Side-chain changes in a minibinder against a Burkholderiales protein

The surface this binder covers is made of a helix, the loops on either side of it and neighbouring strands, with hydrophobic side chains lying among charged ones. It belongs to a putative restriction endonuclease domain-containing protein from Burkholderiales.

Target sequence: MNAVVEPSRHKLTIDDFVRMGEAGIFAEDARIELIEGDLFDMPPIGTRHSSVSNRLTRLLVRLAGDAAIVSVGNPVLLPPWSMPQPDFLLLRPCADFYEAAHPGAGDVLLAIELGDATLRFDRITKARVYAANGINEYWVVDLPGRRLHVHRGPTPGGSWASVEKYDAPFRVSPAALPALTLSSDDLWPTRP

Starting binder, with 63 residues and four helices: MTEAEIVDELVDLAARRFTADELLETLEFFLRRQATSEKRGRNPNSRRFVMRLKEAYEEAAAK

Co-folded model of the target and the binder:
Amino acid sequence: MNAVVEPSRHKLTIDDFVRMGEAGIFAEDARIELIEGDLFDMPPIGTRHSSVSNRLTRLLVRLAGDAAIVSVGNPVLLPPWSMPQPDFLLLRPCADFYEAAHPGAGDVLLAIELGDATLRFDRITKARVYAANGINEYWVVDLPGRRLHVHRGPTPGGSWASVEKYDAPFRVSPAALPALTLSSDDLWPTRP
Amino acid sequence: MTEAEIVDELVDLAARRFTADELLETLEFFLRRQATSEKRGRNPNSRRFVMRLKEAYEEAAAK
């Protein structure tokens, strides 16, 4: 007995997308992601997003050390239909720092999206796409709500075995990096 | 192969693979980007792609 699977529309491959970029079709200020064959233009980054991004960049670089490479806004290849640019990736160590090729799903220890204007897209569409492509752990930081959604146990059908919501205060570590602990205070200080 | 030839090839691929609705969706994506930036609207390869894509859409929609 098979579940009914709605067909996904896949207009552009990664190869098409890369060729379009190389030909200058997106113009010089392109902030476009390819998701399931469709082009998505990134909204402008506001101060809520950039503030948390700055804090998280400093934290992750310090805490990851040699255990992971921290990728900030760089692509991951999810062939043949998706080439997103997650706000953060924690990647398996690699001697050339992925100079020869962008990382694939198997290289990703953790993917993080900071959701403000894109929160619904991050929680629904990207969550499904990351699961279907075998990203093992995915976090959505809900910037307006100051909460964290942690997705673990991806399935080929695009679901997650668990999705846990953490309201502040929280402390959470990725399963692959248990020594790396993110606290809500690291993102949103509550000090006097 | 020149950038213009690559642009033309990509439009030809789209015209063969996409429905009229999909061509329109792609066209609207680029037109919206050009409307938000004069600099994007002056990019020659982007302009060529949009011009050719519009022609492909109009042909597909006429069927």

All structures and effects here come from a computed assessment of the interface, not from measurement. Each variant is made from the current lead, initially the starting binder, and compared with it.

Variant R17N has lower predicted affinity than the current lead. In binder helix 1, Arg17 forms a salt bridge with target Asp16 and a hydrogen bond to the backbone of target Lys11. Short, neutral asparagine probably cannot replace these links, and the variant has no reliable placement.

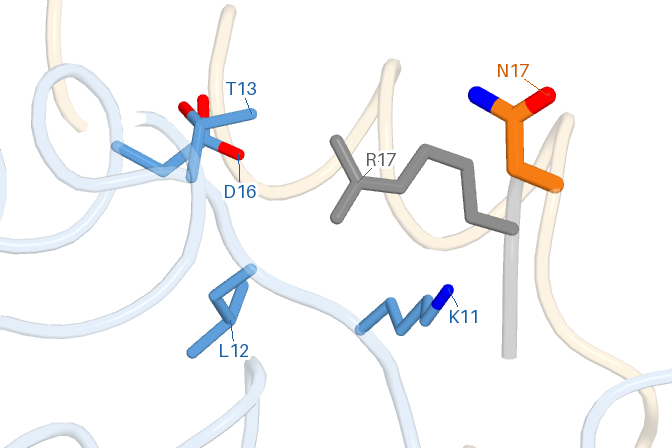
R17N beside target Lys11, Leu12, Thr13 and Asp16, with the old side chain gray, the new one orange and target residues blue. In every panel, a dashed line is a polar contact in that particular model; the description keeps to bonds found in a majority of the models.

The predicted grip of the F29E variant loosens greatly. Phe29, in binder helix 2, rests against target strand residues Ile32, Leu39, Phe40 and Asp41. The new pose is uncertain, but glutamate would put a negative charge on a largely hydrophobic patch beside an aspartate.

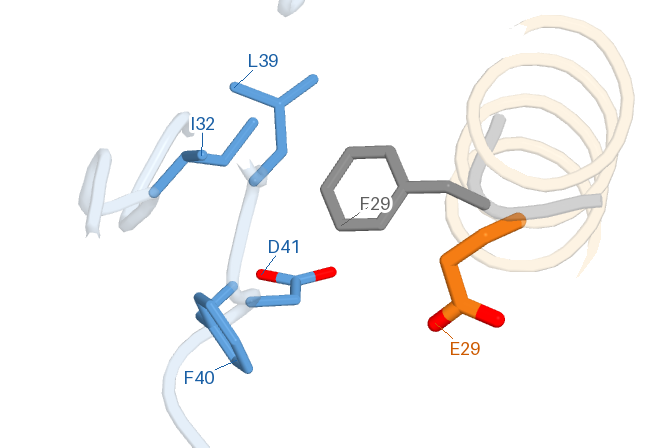
F29E laid onto the earlier pose, with target Ile32, Leu39, Phe40 and Asp41.

With R33L, the binder is predicted to bind more tightly. Arg33 in helix 2 pairs with target Asp29 and Asp41 and hydrogen-bonds to the Phe26 backbone. Leucine gives up those links and sits against target Phe26, Ile32 and Asp41, while binder Arg40 picks up the Asp41 bridge. A compact hydrophobic residue seems to suit this partly nonpolar site. The change is carried forward.

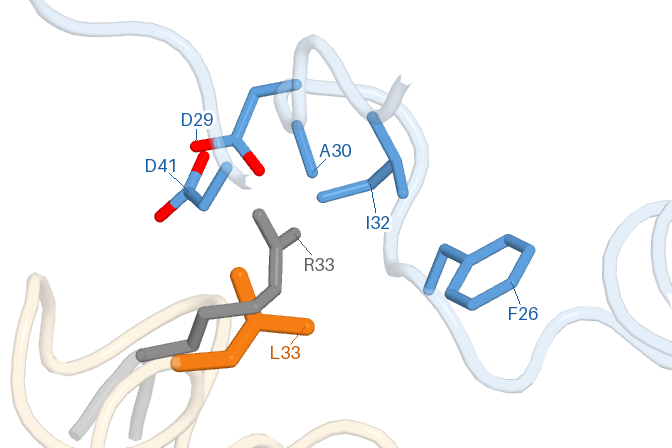
R33L with target Phe26, Asp29, Ala30, Ile32 and Asp41.

With E3G in place, modelled binding is worse than for the current lead. Binder Glu3, early in helix 1, only grazes target Glu22 and Ala23, and glycine makes no lasting contact. Binder Arg40 also loses its bridge to target Asp41. Glycine's flexibility may destabilize the helix, since little direct contact is lost at position 3.

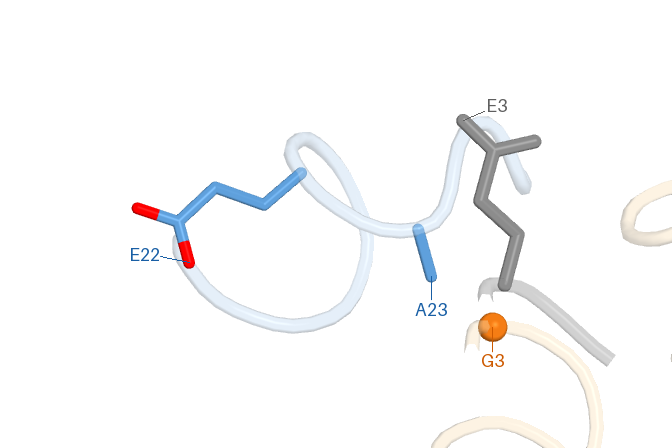
E3G with target Glu22 and Ala23.

Variant F29Y has far lower predicted affinity. Tyrosine trades the phenylalanine's packing on the strands for a hydrogen bond to the backbone of target Leu39. The binder shifts, and its Phe30 loses target Ile25 and Phe26. Taken with F29E, this suggests that the patch tolerates polar groups poorly, even on an aromatic ring.

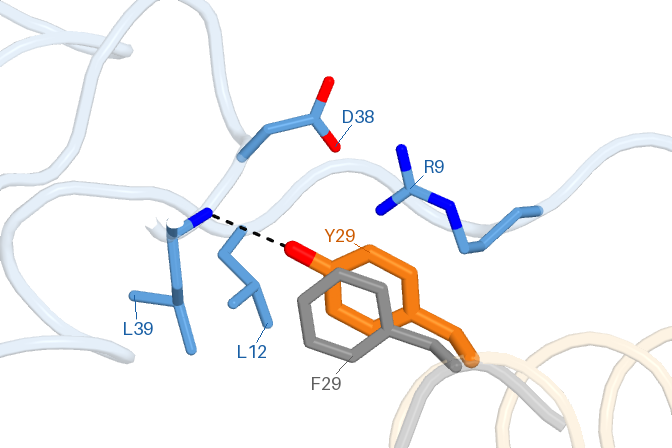
F29Y, the old binder laid onto the new pose, with target Arg9, Leu12, Asp38 and Leu39.

The modelled grip of the R17K variant loosens. Lysine keeps the positive charge but lies against target His10 instead of bridging to Asp16. As asparagine also falls short, arginine's reach and broad guanidinium group probably matter here.

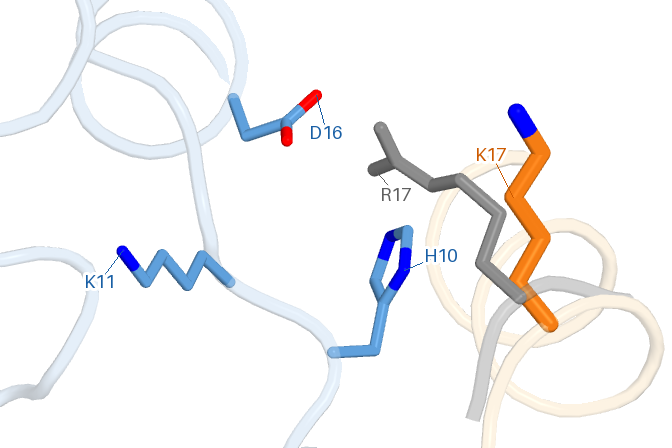
R17K with target His10, Lys11 and Asp16.

With R40Q, the binder is expected to bind more tightly. Arg40 in helix 3 forms salt bridges with target Asp29 and Asp41. Glutamine instead hydrogen-bonds to the backbone of target Ile25 and Ala27 and nestles against Phe26 and Ala27. Its amide can both donate and accept hydrogen bonds, which plausibly suits an exposed loop backbone. This variant becomes the current lead.

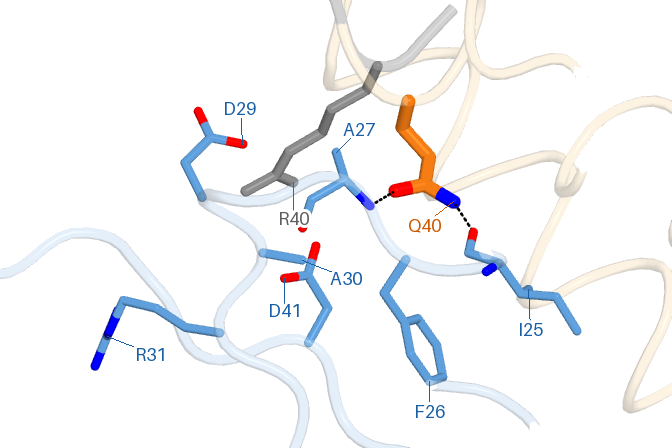
R40Q with target Ile25, Phe26, Ala27, Asp29 and Asp41.

With L13D in place, the target is predicted to be engaged better. Leu13 in binder helix 1 hardly reaches target Asp16, whereas aspartate forms a salt bridge with target Arg19. A polar residue may fit this charged helix face better than leucine does. The change is kept, although binder Phe30 loses touch with target Met20.

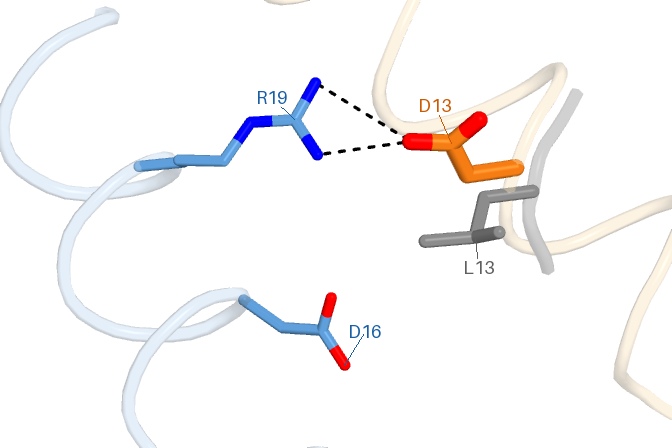
L13D with target Asp16 and Arg19.

Variant L10E/F18A has far lower computed affinity, and no dependable pose. In the current lead, Leu10 of helix 1 covers target Arg19 and Met20, and Phe18 in the following loop covers target Lys11 and Leu12. Lost hydrophobic packing is the likely cost, but the effects of the two changes cannot be separated.

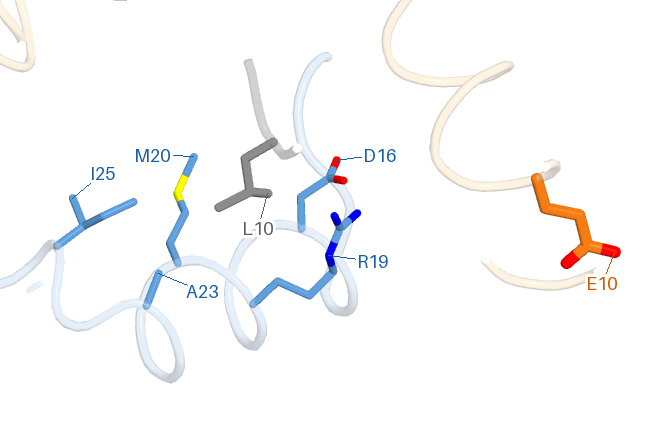
L10E laid onto the earlier pose, with target Asp16, Arg19, Met20, Ala23 and Ile25.

The predicted grip of the E3N/I6K variant tightens. Both helix 1 positions stay against target Ala23, and lysine adds a hydrogen bond to the backbone of target Glu22. Binder Phe30 regains target Met20, binder Asn45 moves its hydrogen bond from target Ala23 to Gly24, and binder Glu9 loses its bridge to target Arg19. Lysine may suit the free carbonyls at the end of the target helix, but neither change can be credited alone. Both are carried forward.

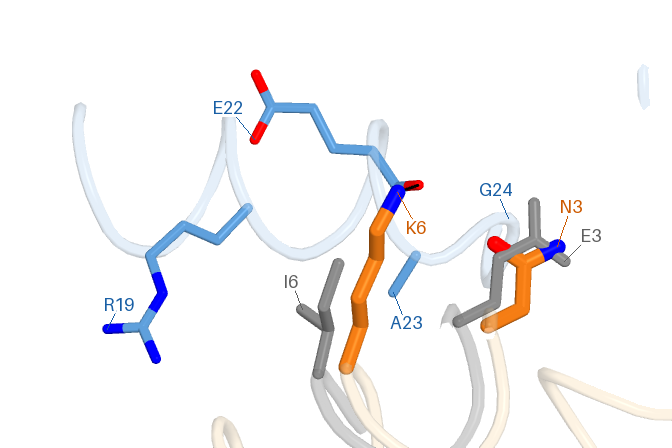
E3N/I6K with target Arg19, Glu22, Ala23 and Gly24.

With S46G, the binder is predicted to bind about as tightly. Ser46 in helix 4 only brushes target Ile25, and glycine is similarly marginal beside Gly24 and Ile25. Binder Asn45 loses its hydrogen bond to target Gly24 without evident cost. The current lead keeps serine.

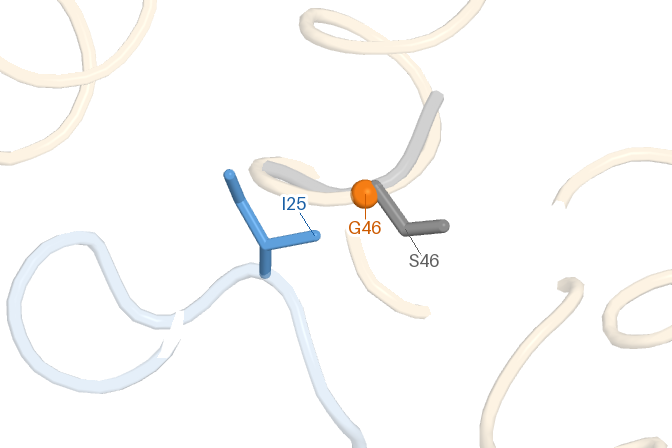
S46G with target Ile25.

With D13N in place, modelled binding is about as good as for the current lead. Asparagine loses the bridge to target Arg19 but also removes a negative charge near target Asp16. These effects may cancel, or polarity alone may explain the advantage over leucine. Aspartate stays.

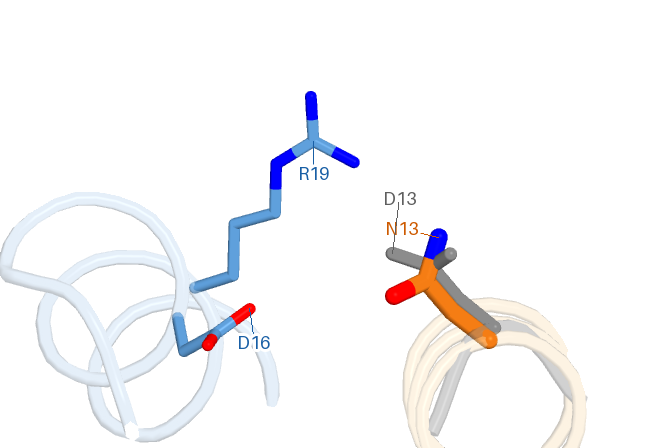
D13N with target Asp16 and Arg19.

Variant N43E/F49A has far lower predicted affinity. Binder loop residue Asn43 hydrogen-bonds to the backbone of target Gly24, and Phe49 in binder helix 4 leans on target Ile25. Glutamate lacks the amide donor and alanine lacks the ring, so either or both could be responsible. The variant cannot be positioned with confidence.

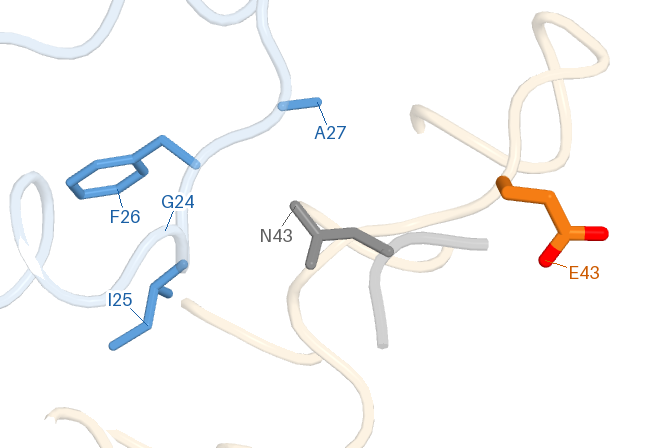
N43E laid onto the earlier pose, with target Gly24, Ile25, Phe26 and Ala27.

The computed grip of the Q40R variant loosens. Arginine recovers the bridges to target Asp29 and Asp41 but gives up glutamine's hydrogen bonds to the loop backbone. Binder Val7 and Phe30 also lose target Ile25 and Met20, respectively. Again, a close fit to this loop seems worth more than charge pairing.

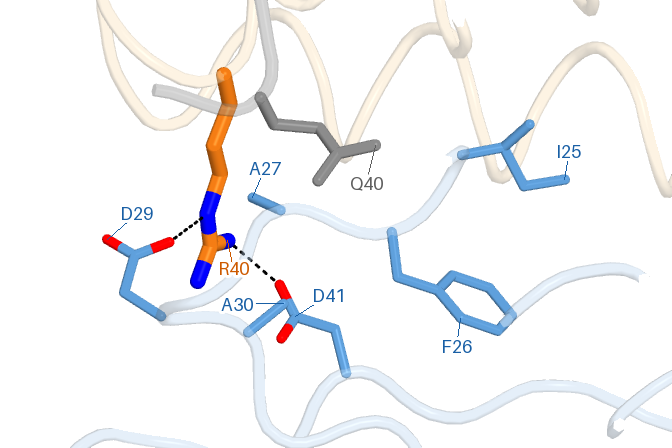
Q40R with target Ile25, Phe26, Ala27, Asp29, Ala30 and Asp41.

With E22T, the binder is expected to bind about as tightly. At this helix 2 position, both residues touch target His10 and hydrogen-bond to its backbone, so the charge appears dispensable. The change is not adopted.

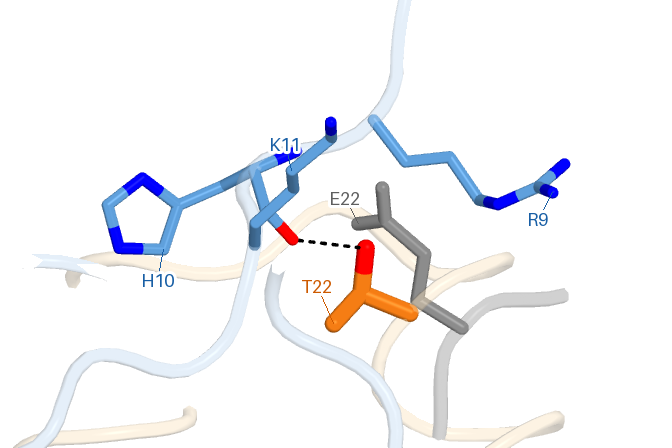
E22T with target Arg9, His10 and Lys11.

With K39V in place, the target is predicted to be engaged about as well. Lys39 in binder helix 3 pairs with target Glu28, while valine contacts target Ala27. Salt bridges exposed to water often contribute little, so modest packing may compensate. The current lead is unchanged.

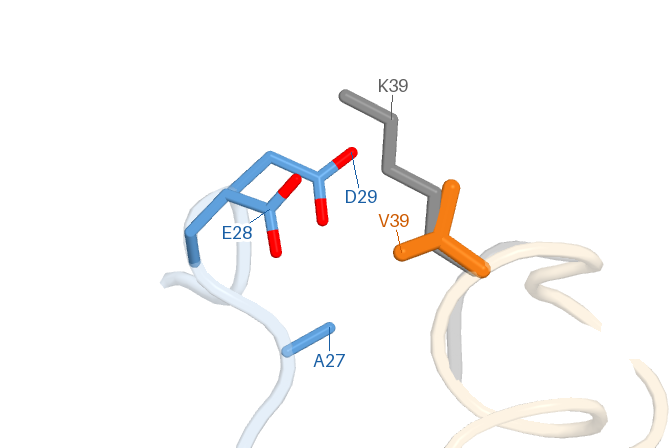
K39V with target Ala27, Glu28 and Asp29.

The best design overall carries E3N/I6K/L13D/R33L/R40Q. It ranks far above the starting binder in predicted binding, and its interface is modelled with confidence.

Final sequence: MTNAEKVDELVDDAARRFTADELLETLEFFLRLQATSEKQGRNPNSRRFVMRLKEAYEEAAAK

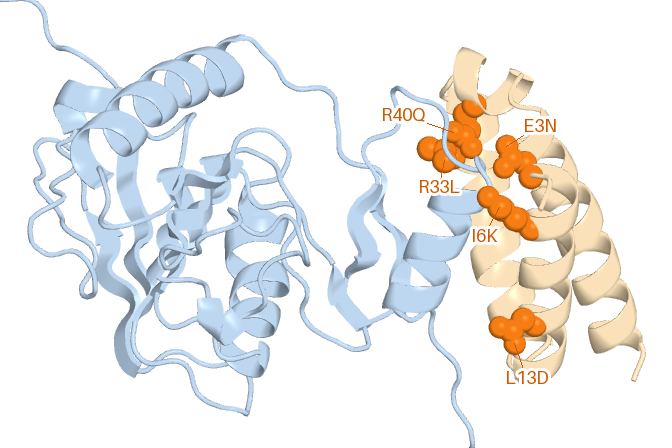
The final complex, with the target pale blue, the binder pale orange and side chains that differ from the start as orange spheres.

The predictions favor a hydrophobic centre on binder helix 2: Phe29 on the target strands, Leu33 beside target Ile32, and Phe30, which is never varied, against target Met20, Ile25, Phe26 and Leu39. They also favor keeping the binder's nonpolar Leu10, Phe18 and Phe49 and the amide of Asn43, although that evidence comes only from paired changes.

Around this centre, the preferred binder has arginine at 17 to reach target Asp16, glutamine at 40 for the target loop backbone, aspartate or asparagine at 13, and Asn3 together with Lys6 near the end of the target helix. Binder positions 22, 39 and 46 tolerate the changes tried. The predictions argue against a charge or hydroxyl at 29, shorter residues at 17, glycine at 3, and arginine at 33 or 40, even though acidic target residues lie within its reach.